Interviewer: What chemical problem does this site pose?

Designer: The target is an Hpt domain-containing protein from Candidatus Thiosymbion oneisti. The site is mostly helical and puts greasy side chains right beside charged ones. A binder has to cover the greasy part without leaving the charged groups unanswered.

Interviewer: Here are the two chains, the binder being a nanobody.

Target: MEEKRVNTESIATDLPAWDEAAALEIAGDNLDLARELVQMLVRGLPQDLSDLRRCFQASDWPLLTATAHRMRGATSYCGVPALDAHLKALEDSAKAGDRERVDAELAQVVREAERLTRTMTPTE
Starting binder: EVQLVESGGGLVQTGDSLRLSCAASGSSLEILIMAWFRQAPGKQRELVARVSNSGNINYADFAKVRFTISRDTAKQTVYLQMSSLRPEDTAVYYCAVLADFREYWGQGTQVTVSS

A model of the two together, with the target as the first chain:
């Protein structure tokens, strides 16, 4: 039997930038609150990404780990599964001290942060 | 680090009003949500009301008519005005805040409503 098939399938699955149903569950079915939380997360992302890049440039894996962990505390309120998944992978790579994997996962975190920002930006 | 101090609890009779206060101190972090929860003996803790930084308010169904949440941003204080109190409102009332996406909890203040 293929014990690891579920994990492989989960990794291959495209995740939405914002999962409204998950966000609503966290916000007690209050959509205005759910939107407020993710918008507050998005407002902080430019500074968060700058901090992660600075940690990477300094090879400060403990601080990078702590920063990714703090960001995951915030994502847990917002229904942002794609960004959260890559922040977890970034955190794990930094704990392992694996510079090549940290570099790759940081790029994915940046990509998902940008996608989330576009998703949550109002259109006229 | 945020510290929370609840006050205003006590023993009252059915039909009375109480005003609970919770002052947040010890941090310059942005408070995103301030909330009141309650826990009656033998029951799970449940939301009473919460208010966001932008003023968005959410009440539990049992609280919508009889309770009012408000805040004083300058004092970093949240209030719960409770009216028409009933014996089933007897519980420990906890202040909670979400600041910088971290949860902080007060020690709780007892509200007892006698028949």
């Amino acid at each position: 039997m293929e014990e690891k098939r579920v994990n492989t399938e989960s990794i291959a699955t495209d995740l939405p930038a914002w999962d409204e149903a998950a966000a609503l569950e966290i916000a007690g079915d209050n959509l205005d609150l759910a939107r407020e939380l993710v918008q507050m997360l998005v407002r902080g992302l430019p500074q968060d990404l700058s901090d992660l890049r600075r940690c990477f440039q300094a090879s400060d894996w403990p601080l990078l780990t702590a920063t990714a962990h703090r960001m995951r505390g915030a994502t847990s309120y917002c229904g942002v599964p794609a960004l959260d998944a890559h922040l977890k992978a970034l955190e794990d790579s930094a704990k392992a001290g694996d510079r090549e994997r940290v570099d790759a996962e940081l790029a994915q975190v940046v990509r998902e942060a940008e996608r989330l920002t576009r998703t949550m930006t109002p259109t006229e | 680090e945020v510290q929370l101090v609840e006050s205003g609890g006590g023993l009252v009779q059915t039909g009375d009003s109480l005003r609970l206060s919770c002052a947040a101190s010890g941090s310059s972090l942005e408070i995103l949500i301030m909330a009141w929860f309650r826990q009656a003996p033998g029951k799970q803790r449940e939301l009473v009301a919460r208010v966001s930084n932008s003023g968005n308010i959410n009440y539990a169904d049992f609280a919508k008519v009889r309770f009012t949440i408000s805040r004083d941003t300058a004092k970093q204080t949240v209030y719960l005005q409770m009216s028409s109190l009933r014996p089933e409102d007897t519980a420990v009332y906890y202040c909670a805040v979400l600041a910088d996406f971290r949860e902080y909890w007060g020690q709780g203040t007892q509200v007892t409503v006698s028949s």

Designer: Residues are numbered sequentially along each chain, not by an antibody scheme. The greasy patch is the target's L37, M40, L41, A74, Y77 and C78. Around it lie the acids D32 and E36, the base R43, and a stretch near A27 and N30 with exposed backbone. In the starting model, CDR3 covers the patch with F101, while CDR1 and CDR2 handle most of the rest. Every structure and binding effect here is a computed estimate, and only experiments could confirm it.

Interviewer: The first design pairs N56M in CDR2 with F101Y in CDR3. What do the old residues do?

Designer: N56 rests against the target's D32, and F101 sits on M40, L41, A74, Y77 and C78. The double mutant is inferior by the score, so the start remains the reference. The model finds no reliable placement for either new side chain. Tyrosine's hydroxyl may sit poorly against a greasy patch, but the pair can't be separated.

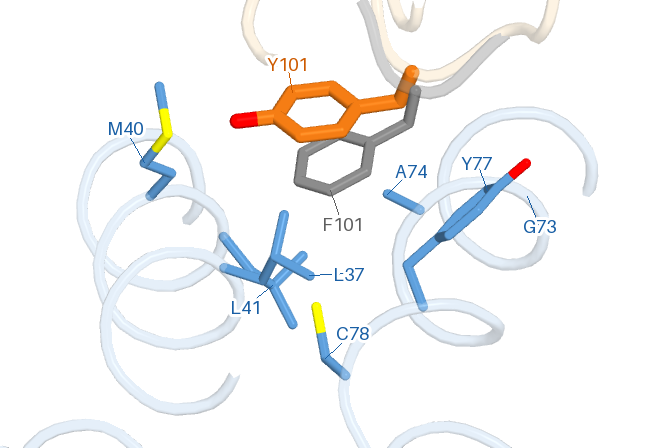
F101Y laid onto the earlier design's pose, with target residues L37, M40, L41, G73, A74, Y77 and C78; the old side chain is gray, the new one orange and the target blue. Throughout, dashed lines are the polar contacts of just the one model drawn; the discussion ignores those that don't recur across predictions.

Interviewer: Next is E103L, also in CDR3.

Designer: E103 hydrogen-bonds to the target's Y77 and lies against it. With leucine there, the design is less likely to bind, by the model, and the reference stands. L103 has no dependable position. Leucine can't form the side-chain hydrogen bond that glutamate offers, which probably matters.

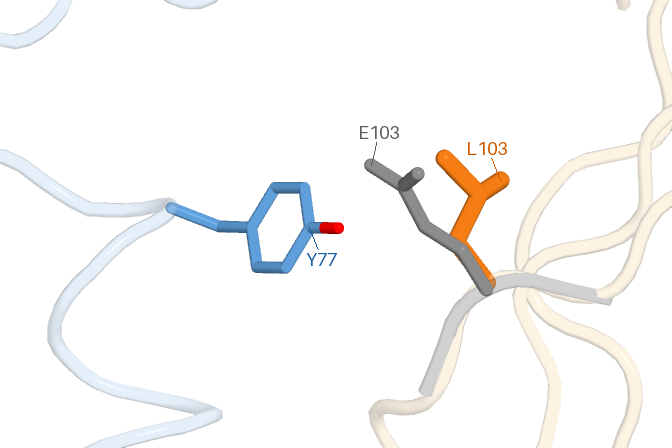
E103L laid onto the earlier design's pose, with target residue Y77.

Interviewer: Then N53L, in CDR2. What is N53 touching?

Designer: Very little: it grazes the target's E36 and M40. Yet the mutation is predicted to be strongly beneficial, and N53L joins the reference. L53 itself only brushes E36. The new contacts appear at its neighbors: N56 now packs on L33, and the N58 side chain hydrogen-bonds to the backbone of A27 and G28. Perhaps the loop settles better, but L53's own contacts don't explain the gain.

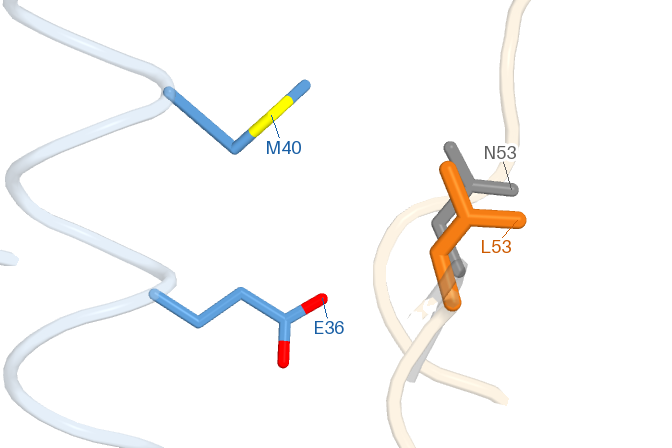
N53L, with target residues E36 and M40.

Interviewer: S54L is next door. What would be given up?

Designer: S54 hydrogen-bonds to the target's E36 twice over, through its backbone and through its side chain. The leucine version is expected to be a stronger binder, so S54L is kept too. L54 retains the backbone bond, loses the side-chain one and packs on E36 instead, while L53 adds a backbone hydrogen bond to E36. The larger side chain's extra contact may outweigh the lost bond.

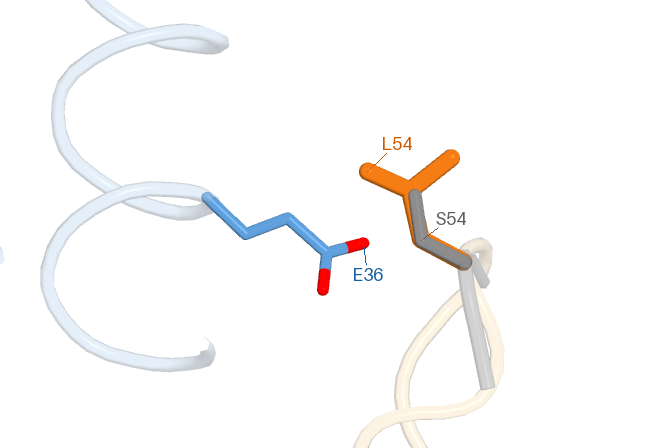
S54L, with target residue E36.

Interviewer: Now two tyrosines at once, N56Y/F101Y.

Designer: In the current reference, N56 touches the target's D32 and L33 and hydrogen-bonds to E36, and F101 still covers the greasy patch. Predicted affinity is much lower, and neither mutation is carried forward. Both tyrosines lack a trustworthy pose. N56Y may be too bulky for a spot where asparagine already bonds, but F101Y could equally be at fault.

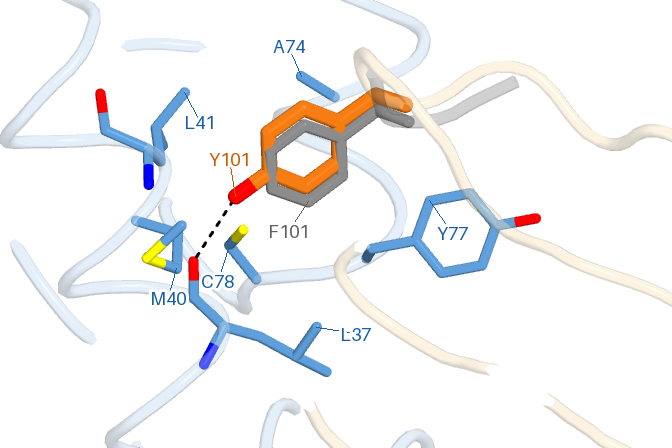
F101Y, with target residues L37, M40, L41, A74, Y77 and C78.

Interviewer: And two arginines, I57R/F101R?

Designer: I57 contributes a backbone hydrogen bond to the target's N30, and F101 has its usual greasy neighbors. This design is far less likely to bind, by the model, and the reference is unchanged. Neither arginine is placed with confidence. A positive charge suits a greasy patch badly, so F101R is a natural suspect, though nothing isolates it from I57R.

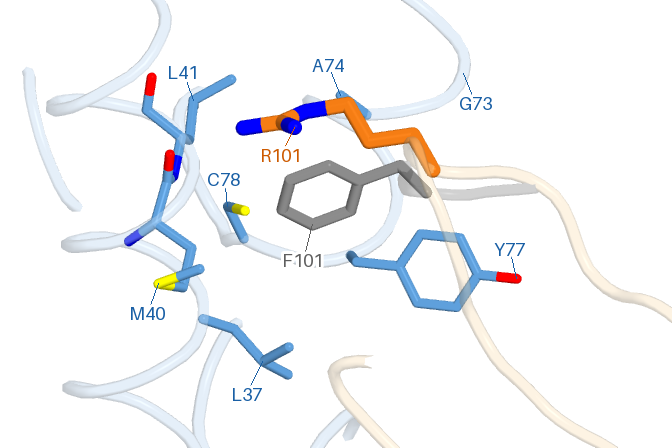
F101R laid onto the earlier design's pose, with target residues L37, M40, L41, G73, A74, Y77 and C78.

Interviewer: L32R puts a charge in CDR1. What does L32 do?

Designer: It packs on the target's M40. The arginine is predicted to be severely deleterious, so L32 stays. R32 has no clear resting place. The likely reason is charge: arginine trades a greasy contact for a positive group in a region that already holds the target's R43.

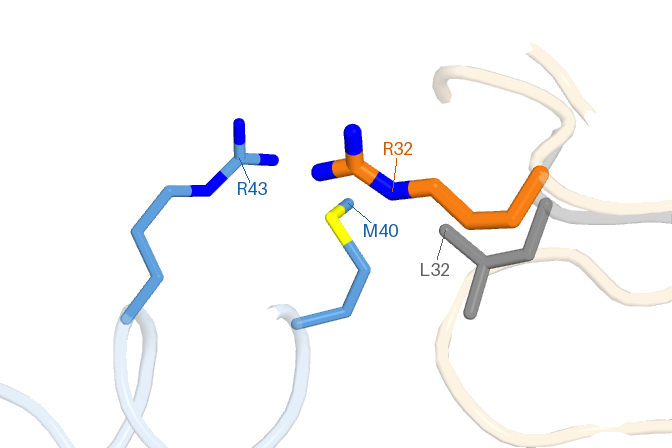
L32R laid onto the earlier design's pose, with target residues M40 and R43.

Interviewer: Back to CDR3 for L98Y.

Designer: L98 packs on the target's Y77. Tyrosine might be imagined stacking there, but the design is inferior by a wide margin and is dropped. The model can't settle Y98 anywhere convincing. Its larger, more polar side chain may simply not fit where leucine does.

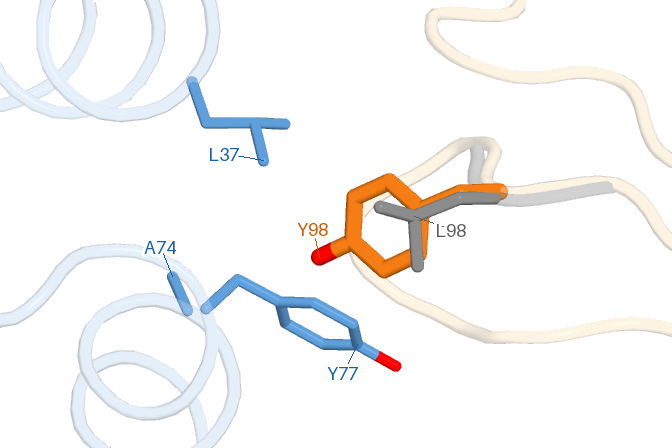
L98Y laid onto the earlier design's pose, with target residues L37, A74 and Y77.

Interviewer: L53V looks mild, a greasy residue for a slightly smaller one.

Designer: L53 gives a backbone hydrogen bond to the target's E36. Even so, valine is expected to make a much weaker binder, and L53 is retained. V53 only skims E36, without that bond. Other contacts go as well: R50 with A27, N56 with L33, and the backbone bond from I57 to N30. Valine's shorter, branched side chain perhaps supports this loop less well.

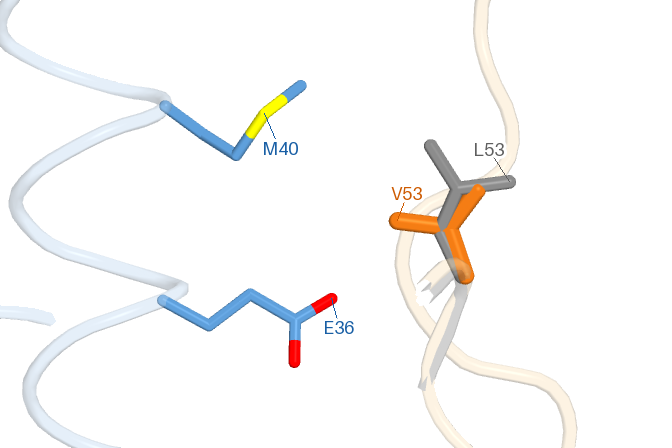
L53V, with target residues E36 and M40.

Interviewer: What about an arginine at 98, L98R?

Designer: The residue at stake is again L98, against the target's Y77. Predicted affinity drops sharply, and the reference keeps its leucine. R98 has no pose worth trusting. Swapping a greasy side chain for a charged one probably costs the contact with Y77.

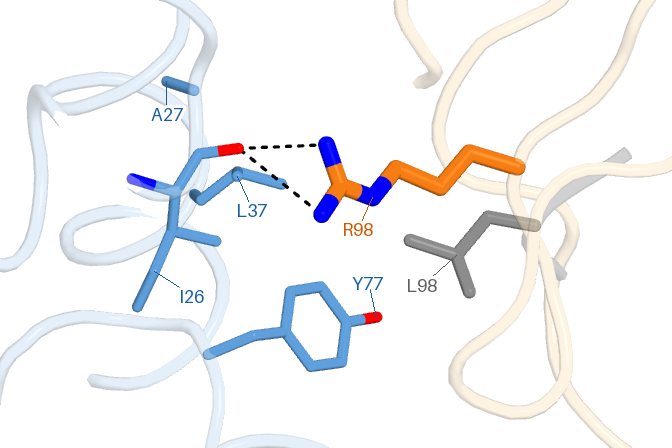
L98R, with target residues I26, A27, L37 and Y77.

Interviewer: Now L32I/R50L, one mutation in CDR1 and one in CDR2.

Designer: L32 packs on the target's M40. R50 does more: its side chain hydrogen-bonds to the backbone of I26 and A27 and packs on A27 and L33. The double mutant is superior by the score, and both mutations enter the reference. I32 keeps the M40 contact, but L50 only lightly meets L33, and N58 loses its bond to G28's backbone and its packing on N30. The contact list shrinks, so it doesn't explain the improvement, nor can the credit be divided.

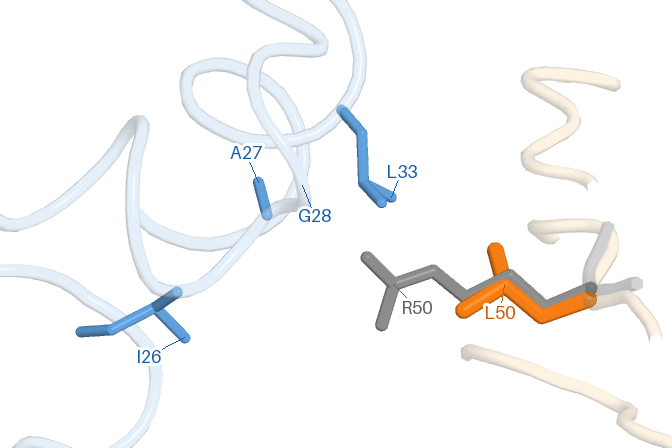
R50L, with target residues I26, A27, G28 and L33.

Interviewer: E30R/L54Y reverses a charge in CDR1 and changes CDR2. What's there now?

Designer: E30 lightly touches the target's M40 and R43, while L54 packs on E36 and bonds to it through its backbone. The pair is predicted to be highly deleterious, and neither is adopted. Both new side chains are left without a reliable position. R30 would bring positive charge towards the positive R43, a plausible problem, but L54Y may share the blame.

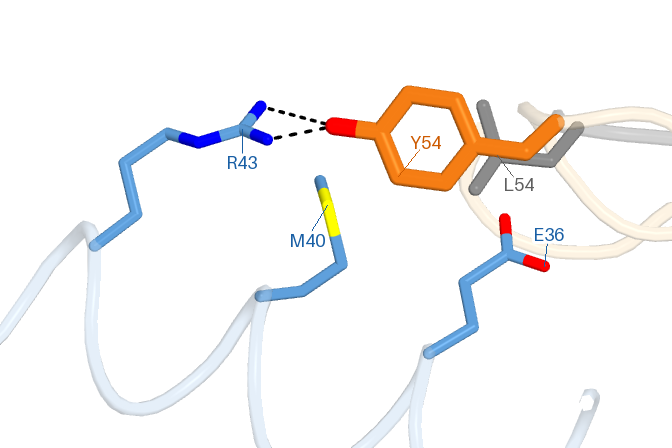
L54Y, with target residues E36, M40 and R43.

Interviewer: F101W tests the center of CDR3 by itself.

Designer: F101 packs on the target's L37, M40, L41, A74, Y77 and C78. With tryptophan, the design is more likely to bind, by the model, and F101W is carried forward. W101 covers the same six residues, and N58 regains its packing on N30. A larger aromatic surface over a greasy patch is the probable reason.

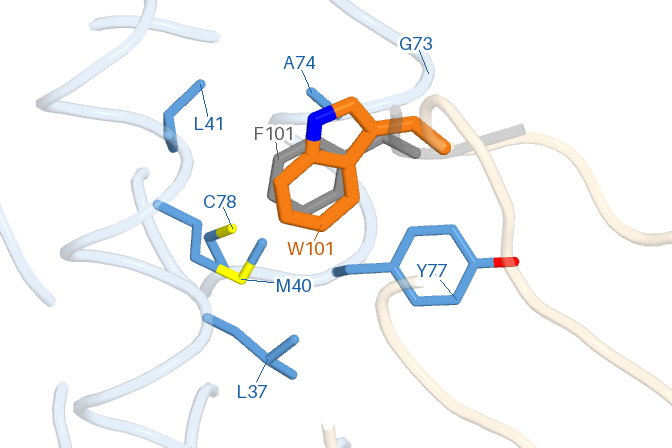
F101W, with target residues L37, M40, L41, G73, A74, Y77 and C78.

Interviewer: L54R puts a positive charge beside an acid.

Designer: L54 packs on the target's E36 and holds it with a backbone hydrogen bond. The mutation is predicted to be roughly neutral, so the reference keeps L54. R54 makes the same two contacts, and no salt bridge appears. Both side chains are long enough to lie against E36, which may be why they score alike.

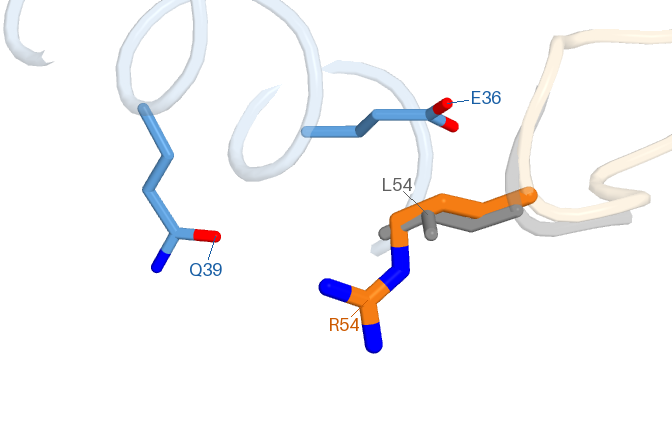
L54R, with target residues E36 and Q39.

Interviewer: L98G removes the side chain at 98 altogether.

Designer: That side chain is what packs on the target's Y77. The glycine design is expected to be a far weaker binder, and L98 remains. G98 makes no lasting contact with the target, as one might expect with no side chain to offer.

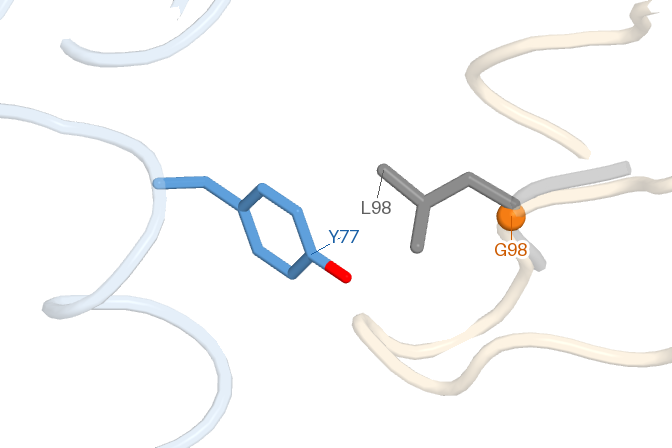
L98G, with target residue Y77.

Interviewer: And N58Y, in CDR2?

Designer: N58 hydrogen-bonds to the target's N30 and to the backbone of A27, and also packs on N30. Tyrosine makes the design much inferior by the score, and N58 is kept. Y58 packs on G28 instead, with neither hydrogen bond. Losing those polar contacts probably outweighs the bulk gained.

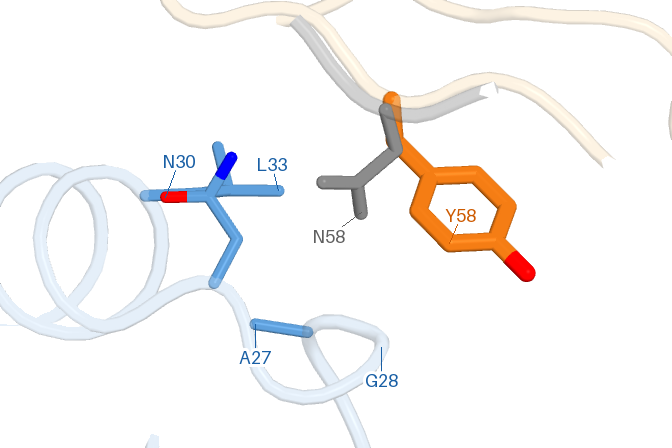
N58Y, with target residues A27, G28, N30 and L33.

Interviewer: Where does that leave the reference?

Designer: The overall best carries L32I, R50L, N53L, S54L and F101W, and is predicted to bind far more strongly than the start.

Final binder: EVQLVESGGGLVQTGDSLRLSCAASGSSLEIIIMAWFRQAPGKQRELVALVSLLGNINYADFAKVRFTISRDTAKQTVYLQMSSLRPEDTAVYYCAVLADWREYWGQGTQVTVSS

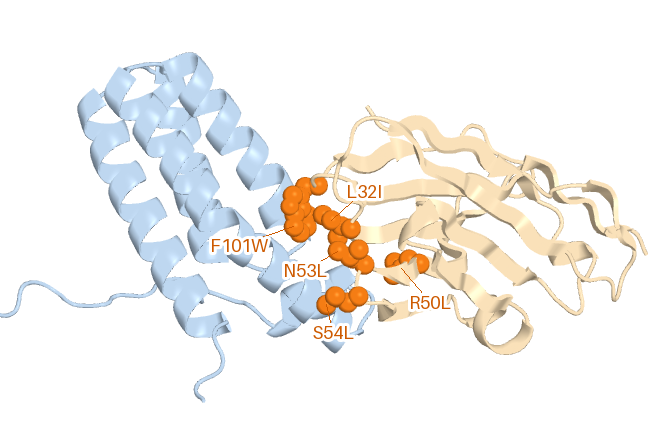
The whole final complex, target pale blue and binder pale orange, with the side chains that differ from the start as orange spheres.

Interviewer: So what does this target want from a binder?

Designer: The predictions favor a large, greasy aromatic at 101, over L37, M40, L41, A74, Y77 and C78. Tryptophan beats phenylalanine there, while tyrosine and arginine appear only in failing pairs and are merely suspect. Position 98 wants leucine against Y77, since tyrosine, arginine and glycine all score far worse. Position 32 wants a greasy side chain on M40 and no positive charge.

Around the patch, polar groups earn their place. E103 should keep its hydrogen bond to Y77, and N58 its bonds near A27 and N30. E30 forms a salt bridge with R43 in the final model, so an acid looks sensible, though E30R was tried only alongside L54Y. N56 bonds to E36, and its replacements were likewise tested only in pairs.

In CDR2, leucine at 53 is favored over both asparagine and valine, for reasons the contacts only partly show. Position 54 accepts leucine or arginine against E36. Leucine at 50 came in with L32I, so its own value is uncertain.

What to avoid, on these predictions, is charge or lost bulk where the binder meets the greasy patch, and bulk that costs hydrogen bonds at its edge.